# Mutations in an antibody Fv designed against a winged helix-turn-helix protein

The target was a winged helix-turn-helix domain-containing protein from Candidatus Marinimicrobia.

Target sequence: MQKEEKMNEIGTIAGKIWETLNTEGEMTVSKLLKLTDEKRDLVLMALGWLAREDKLEAETRKNAIYYSLKK

Starting Fv, numbered sequentially along each chain: VH: QVQLVQSGAEVKKTGSSVKVSCKASGYTLDVDAIHWVRQAPGQALEWMGHFDLEIDEIKYNDKFKGRVTLTVDRSMSTAYMELSSLRSEDTAMYYCKTGLIRFNYWGQGTMVTVSS VL: DIVMTQSPDSLAVSLGERATINCKSSQSLLSSSNGRNAVTWYQQKPGQPPKLLIYWASNRYSGVPDRFSGSGSGTDFTLTISSLQAEDVAVYYCQNALDSTLTFGQGTKVEIK

Folding the sequences together gives this model.
Amino acid sequence: MQKEEKMNEIGTIAGKIWETLNTEGEMTVSKLLKLTDEKRDLVLMALGWLAREDKLEAETRKNAIYYSLKK
Amino acid sequence: QVQLVQSGAEVKKTGSSVKVSCKASGYTLDVDAIHWVRQAPGQALEWMGHFDLEIDEIKYNDKFKGRVTLTVDRSMSTAYMELSSLRSEDTAMYYCKTGLIRFNYWGQGTMVTVSS
Amino acid sequence: DIVMTQSPDSLAVSLGERATINCKSSQSLLSSSNGRNAVTWYQQKPGQPPKLLIYWASNRYSGVPDRFSGSGSGTDFTLTISSLQAEDVAVYYCQNALDSTLTFGQGTKVEIK
Repeated sequence: MQKEEKMNEIGTIAGKIWETLNTEGEMTVSKLLKLTDEKRDLVLMALGWLAREDKLEAETRKNAIYYSLKK
Repeated sequence: QVQLVQSGAEVKKTGSSVKVSCKASGYTLDVDAIHWVRQAPGQALEWMGHFDLEIDEIKYNDKFKGRVTLTVDRSMSTAYMELSSLRSEDTAMYYCKTGLIRFNYWGQGTMVTVSS
Repeated sequence: DIVMTQSPDSLAVSLGERATINCKSSQSLLSSSNGRNAVTWYQQKPGQPPKLLIYWASNRYSGVPDRFSGSGSGTDFTLTISSLQAEDVAVYYCQNALDSTLTFGQGTKVEIK
């Protein structure tokens, strides 16, 4: 599972998150965990990946962060 | 394999109550909303309310406010809908469903027949 | 509350011909969060629960045949079956998906002419 395979895994999960947000619309981390069936730390890293690529918007409502794809 | 399995058909008298169960198997009831929708014979689908499991909030269709009670037993992965003060016009097929597009599951329906 | 109104109430179409179902909402269903129209279409066959066909006005759900398509924006939406098959005999519902209150149209019954 070397270092490169781990990084590829994060990129793959970022793709799954992108597809999930595209299908469902805005989602919390808890719903993303359920929909992707991936580990929390990997989902958070993949959200960081998408944020770094300027593909996400985030809005805090009622003490939860809602992520969505940029328009 | 994901299923929402509802309790069996009910025949009830006017003025009584009915409680329909909806058990999820292969799917955890944790952050998704569970909606209840009914359909009188030959009629359109009618939303009754939902239980938002992520925030533990319940919303009812105002038409049913005061007569509908929604609960969830998370340990049994089972949602319940109780309709009180039954009337003949409450005769309908009652469905539960999940709220996500990717996980768009419907129960098989529970026929509730209300007679005098 | 958002009201969904379908037309026609029933529709008879010959096999292989086009079926068109219209749905109007009392308010715009354009989502400010993603710029798409929050309209869902369901198919319901006798004795069965509804099945999801179209989400976000024009996206086919997994496993839905290509002959089903959705279109429209704002308050006016259309479900089209490009070449009606025998298995498409059903009642079709549009549904407001903009908020958590699931408001359904009254349904359109599609039959073989």

All structures and binding effects described here were predicted computationally, and none is an experimental finding.

## CDR-H1, CDR-H2 and CDR-L1

With heavy E54D/light N34Q in round 1, the Fv was predicted to bind more tightly than the starting design. The shorter heavy D54 kept the hydrogen bond to target T28 and the packing against target T28 and K31, but lacked the salt bridge to that lysine in this model. Light N34 had only grazed target G25 and K71, whereas the longer glutamine rested against target G25. Either mutation could have supplied the gain, and the pair became the baseline.

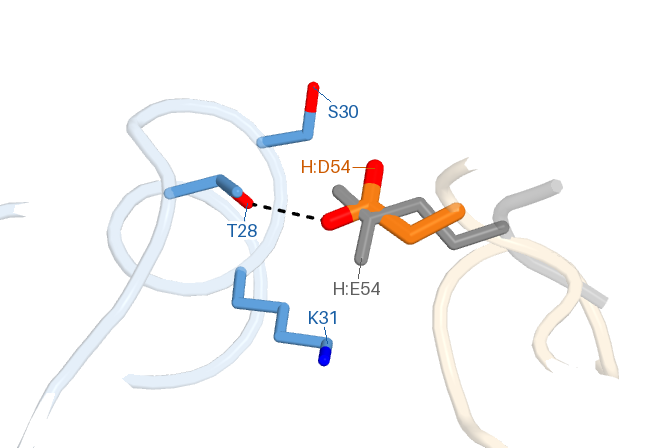
Heavy E54D beside target T28, S30 and K31, with the old side chain in gray, the new one in orange and target residues in blue. Only one of the repeated predictions is pictured each time, with dashes for its possible hydrogen bonds; the text goes by what most predictions agree on, which may be fewer bonds.

Given heavy Y27F/light S33R in round 2, the variant was expected to surpass the baseline in binding. Light S33 had made little contact, but arginine formed salt bridges with target E57 and E59, despite the nearby positive charge of target R61. Heavy F27 largely withdrew from target K34, against which heavy D32 now packed. Target K31 gained a salt bridge with heavy D52 and a hydrogen bond to the heavy V31 backbone. The added charge pairs plausibly explained the improvement, and both mutations were carried forward.

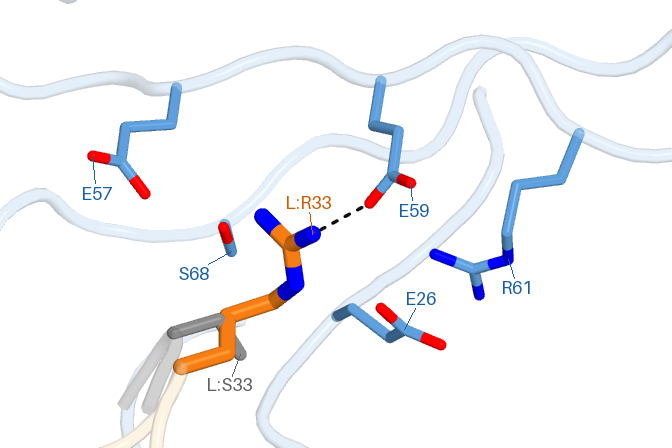
Light S33R with target E26, E57, E59, R61 and S68.

## CDR-H3 and neighboring heavy-chain loops

In round 3, the predicted affinity conferred by heavy I101L trailed that of the baseline. Leucine retained the packing against target T23 and the backbone hydrogen bond to target E24, and also packed against the latter. Elsewhere, hydrogen bonds to target K31 and G25 disappeared, as did contact between heavy R102 and target L35. The altered branching may have shifted the surrounding loops, and isoleucine was kept.

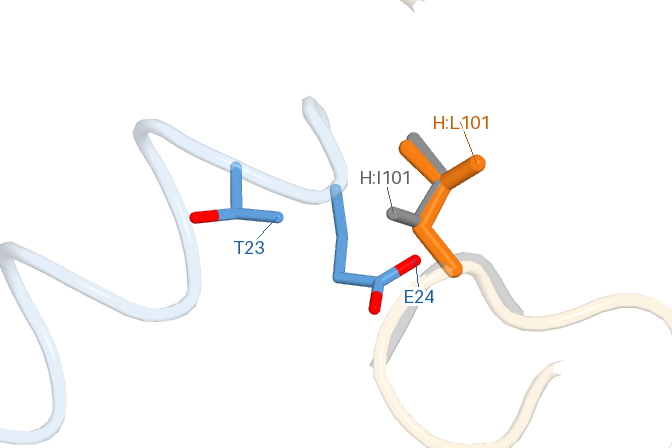
Heavy I101L with target T23 and E24.

Following heavy D32K/L100M in round 4, the Fv was predicted to bind far less tightly, and the baseline stood. Heavy D32 had formed a salt bridge with target K34. The lysine, now of like charge, instead lay against target M27 and hydrogen-bonded to the backbone of target E24 and E26. Heavy L100 had touched target E24, M27, K31 and L35, of which methionine retained only E24 and L35. Charge reversal and poorer packing may both have contributed.

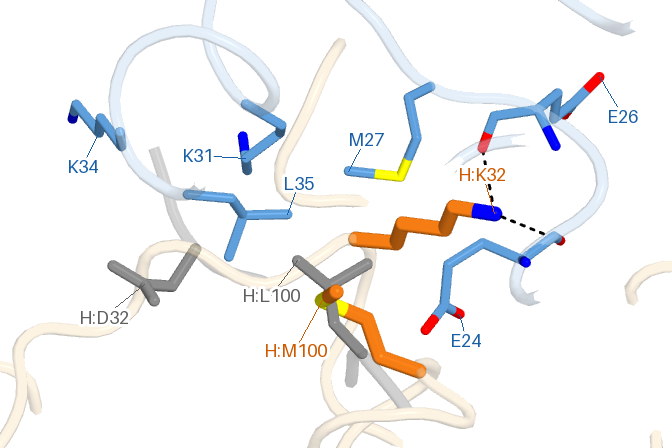
Heavy D32K/L100M with target E24, E26, M27, K31, K34 and L35.

In round 5, the heavy R102L change helped predicted binding. Arginine had hydrogen-bonded to target T20 and packed against target T23 and L35. Leucine gave up that bond but packed against target T20, T23, E24 and L35, preserving the backbone hydrogen bond to E24. A compact nonpolar side chain apparently suited the methyl and methylene groups of this patch, even though heavy V31 lost its hydrogen bond to target K31. The mutation joined the baseline.

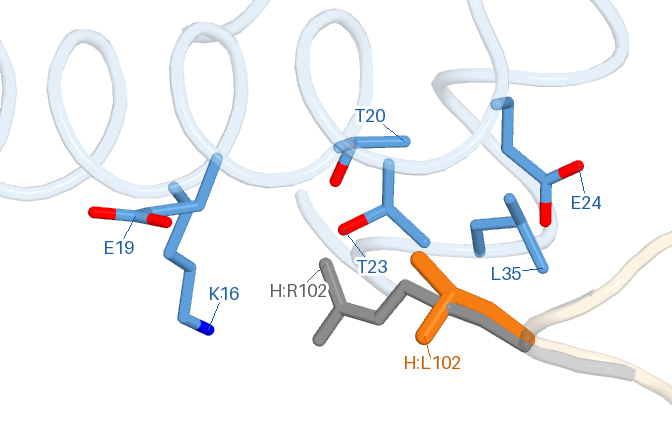
Heavy R102L with target K16, E19, T20, T23, E24 and L35.

Heavy K59H, applied in round 6, yielded a looser predicted binder and was dropped. Neither lysine nor histidine at this CDR-H2 position touched the target consistently, so the contacts did not explain the result.

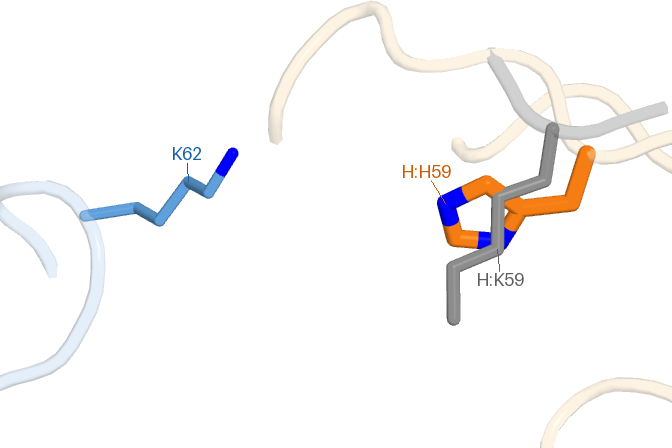
Heavy K59H with target K62.

With heavy V31E/D32Q in round 7, the modelled Fv appeared to bind much less tightly. Heavy V31 had rested against target S30, K31 and K34, whereas glutamate packed only against the last. Neutral heavy Q32 could not maintain the salt bridge to target K34, and heavy T28 and D30 also lost their bonds to that lysine. New contacts from heavy G26 and I55 apparently did not compensate, and neither mutation was kept.

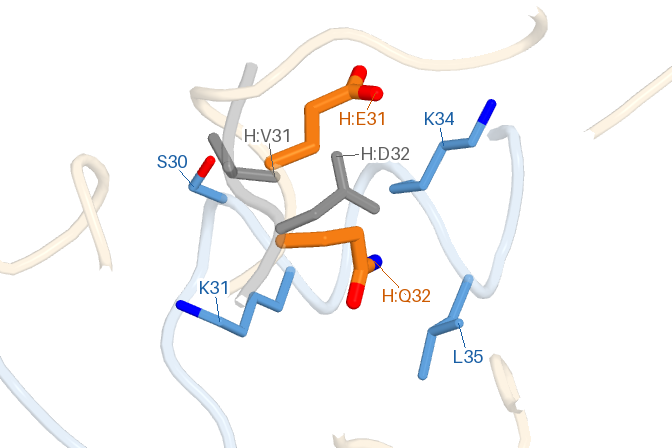
Heavy V31E/D32Q with target S30, K31, K34 and L35.

## CDR-H3, CDR-L1 and the interface rim

Given heavy L102A/light R36W in round 8, the variant was expected to fall far short of the baseline in binding. Alanine kept the backbone hydrogen bond to target E24 but packed only against target L35. Light W36 exchanged arginine's hydrogen bond to the target N22 backbone for packing against target N22, E24 and G25, and light Q34 lost its hydrogen bond to the target G25 backbone. The two effects could not be separated, and the pair was discarded.

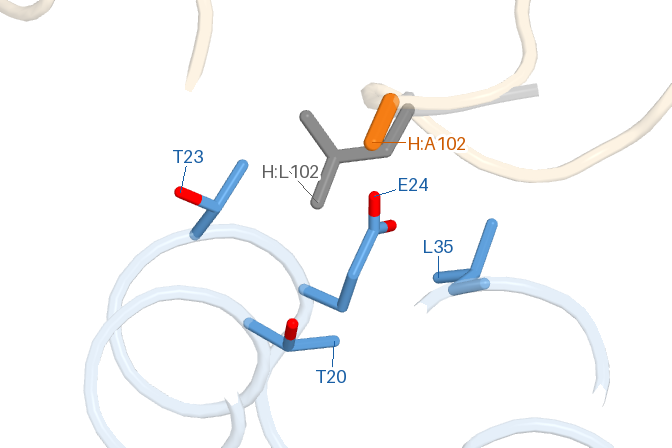
Heavy L102A with target T20, T23, E24 and L35.

In round 9, the computed affinity conferred by heavy T28M/L102V trailed that of the baseline by a wide margin. Heavy M28 preserved the main-chain hydrogen bond to target K34. Heavy V102, one carbon shorter than leucine, packed only against target T23, a contact that heavy I101 lost. Insufficient reach was a plausible cause, although valine was not tested alone. The baseline was unchanged.

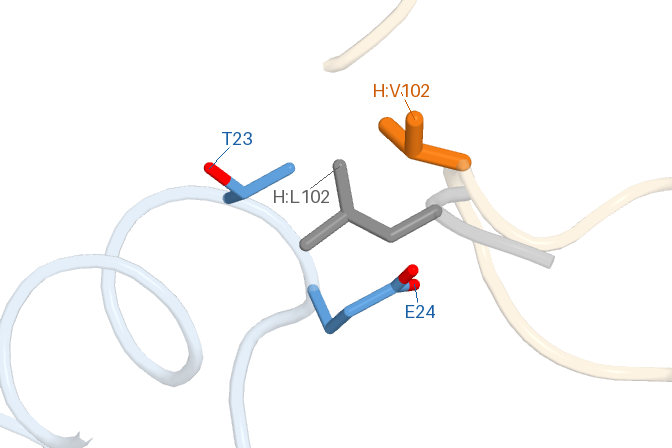
Heavy L102V with target T23 and E24, the old binder superimposed on the new pose.

Following light G35Q/R36Y in round 10, the Fv was predicted to bind less tightly. Light Q35 packed against target K71, which glycine had scarcely reached. Light Y36 kept the hydrogen bond to the target N22 backbone and added packing and a side-chain hydrogen bond there. However, light S32 and Q34 lost their hydrogen bonds to target K71 and G25, respectively. Replacing the flexible glycine may have reshaped CDR-L1, and the pair was set aside.

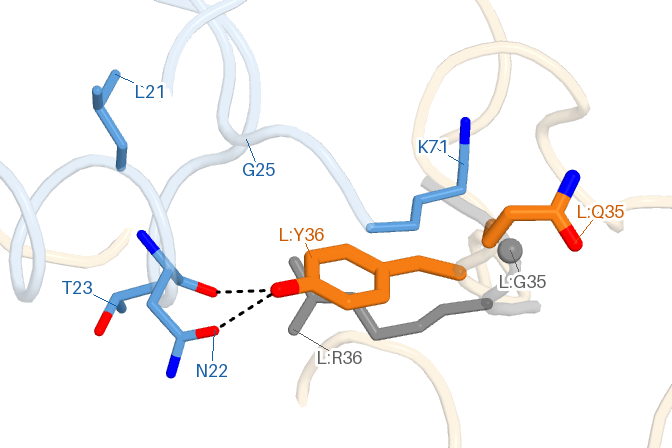
Light G35Q/R36Y with target L21, N22, T23, G25 and K71.

Heavy I55L/L102Y, applied in round 11, yielded a far looser predicted binder and was not retained. Heavy position 55 remained at the fringe, near target K62, A64 and Y66. Heavy Y102 kept its backbone hydrogen bond but packed only against target T23, suggesting that the ring fitted the patch poorly. Heavy D32 also switched its salt bridge from target K34 to target K31, which lost its pairing with heavy D52.

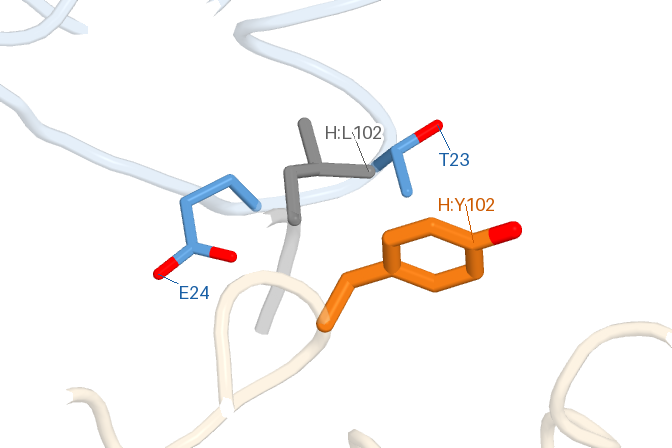
Heavy L102Y with target T23 and E24, the old binder superimposed on the new pose.

In round 12, the heavy I55S/L100V change greatly hurt predicted binding. Serine lost even the marginal contacts of heavy I55. Heavy V100, like methionine earlier, retained target E24 and L35 but lost target M27 and K31, suggesting that leucine's shape mattered beyond its hydrophobicity. The salt bridge between heavy D30 and target K34 also disappeared. Neither mutation was adopted.

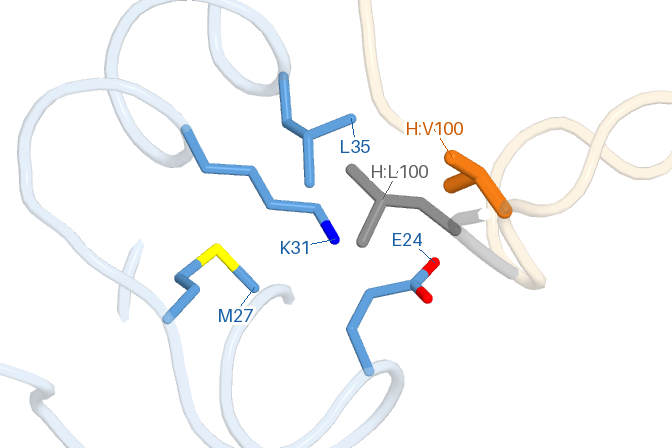
Heavy L100V with target E24, M27, K31 and L35.

## Heavy position 101 and the lysine-facing residues

With heavy E57L/I101N in round 13, the modelled Fv appeared to bind far less tightly. Heavy L57 still lay against target K62 but could not form glutamate's salt bridge. Heavy N101 replaced isoleucine's packing against target T23 and E24 with a hydrogen bond to the target T23 backbone. That bond was probably a poor exchange for a charge pair and nonpolar contact, and the baseline stood.

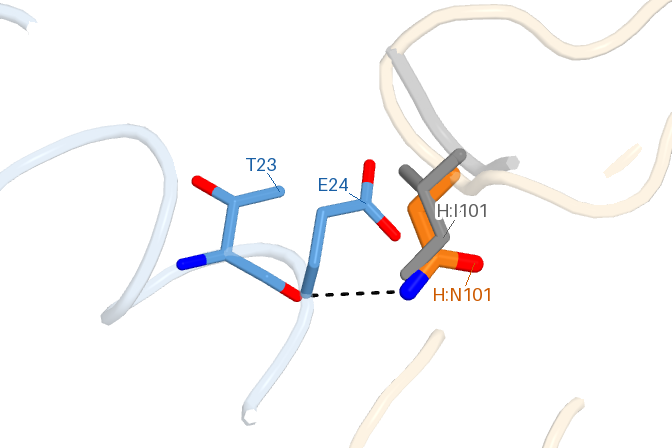
Heavy I101N with target T23 and E24.

Given heavy D30P/I101L in round 14, the variant was expected to bind much more weakly than the baseline. Proline removed the salt bridge to target K34, and neighboring heavy V31 and D32 lost packing along the same target helix. Heavy L101 made the same contacts as isoleucine. Because it had already been unfavorable alone on an earlier baseline, proline could not be assigned the whole loss. Both were dropped.

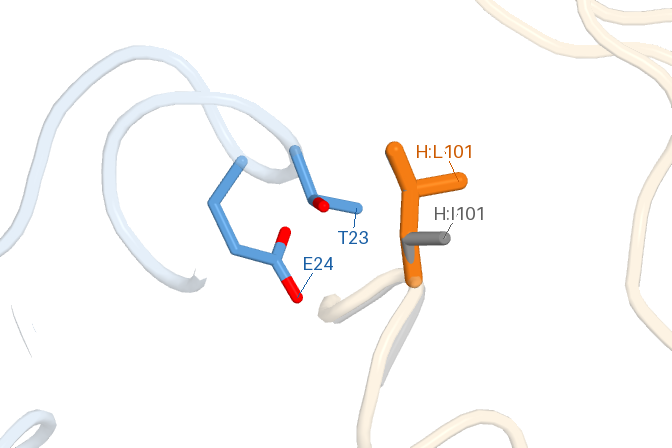
Heavy I101L with target T23 and E24.

In round 15, the predicted affinity conferred by heavy T28R fell far below that of the baseline. Arginine packed against target K34, but the backbone hydrogen bond from this position was lost. Heavy D30 gained contacts with that lysine while heavy D32 lost its packing there, and heavy V31 traded target S30 and K31 for L35. A long cationic side chain beside target K34 may have displaced CDR-H1, and threonine was kept.

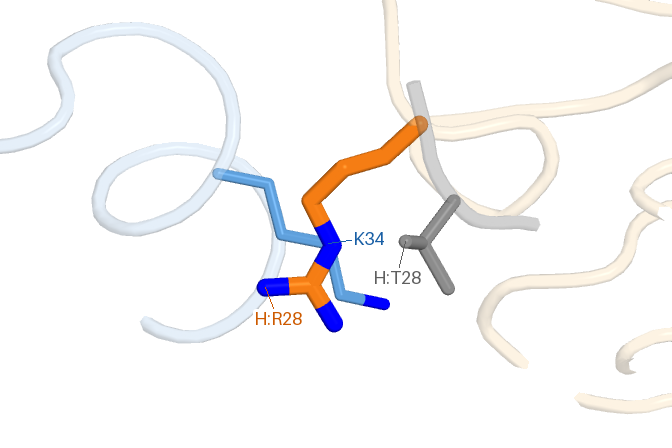
Heavy T28R with target K34.

## The whole interface

The best design was the baseline set in round 5, carrying heavy Y27F/E54D/R102L and light S33R/N34Q. It was predicted to bind far better than the starting Fv, and its interface was modelled with confidence.

Final sequence: VH: QVQLVQSGAEVKKTGSSVKVSCKASGFTLDVDAIHWVRQAPGQALEWMGHFDLDIDEIKYNDKFKGRVTLTVDRSMSTAYMELSSLRSEDTAMYYCKTGLILFNYWGQGTMVTVSS VL: DIVMTQSPDSLAVSLGERATINCKSSQSLLSSRQGRNAVTWYQQKPGQPPKLLIYWASNRYSGVPDRFSGSGSGTDFTLTISSLQAEDVAVYYCQNALDSTLTFGQGTKVEIK

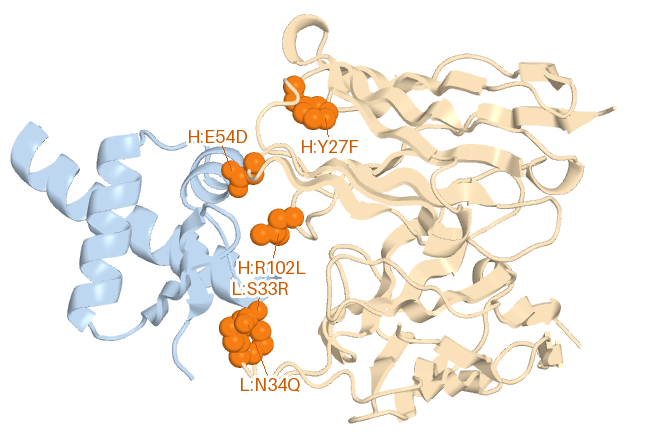
The final complex, with the target in pale blue, the binder in pale orange and side chains that differ from the start as orange spheres.

The predictions favored a nonpolar CDR-H3, with heavy L100, I101, L102 and F103 covering the surface around target T20, T23, E24, M27 and L35. Single mutations supported isoleucine over leucine at heavy 101 and leucine over arginine at heavy 102. Around this core, the preferred design placed acids opposite lysines: heavy D30 and D32 at target K34, heavy D52 and D54 at target K31, and heavy E57 at target K62. All formed salt bridges in the final model, while compact heavy T28 and V31 held CDR-H1 against the helix. Light R33 paired with target E26 and E59, and light S32, Q34 and R36 supplied hydrogen bonds involving backbone atoms.

The predictions disfavored positive charge beside target K34, removal of the acids at heavy 30, 32 or 57, and aromatic residues at light 36. They also went against methionine or valine at heavy 100, asparagine at heavy 101, and alanine, valine or tyrosine at heavy 102. Most of these cautions came from paired mutations, so they applied more firmly to the combinations than to any single residue.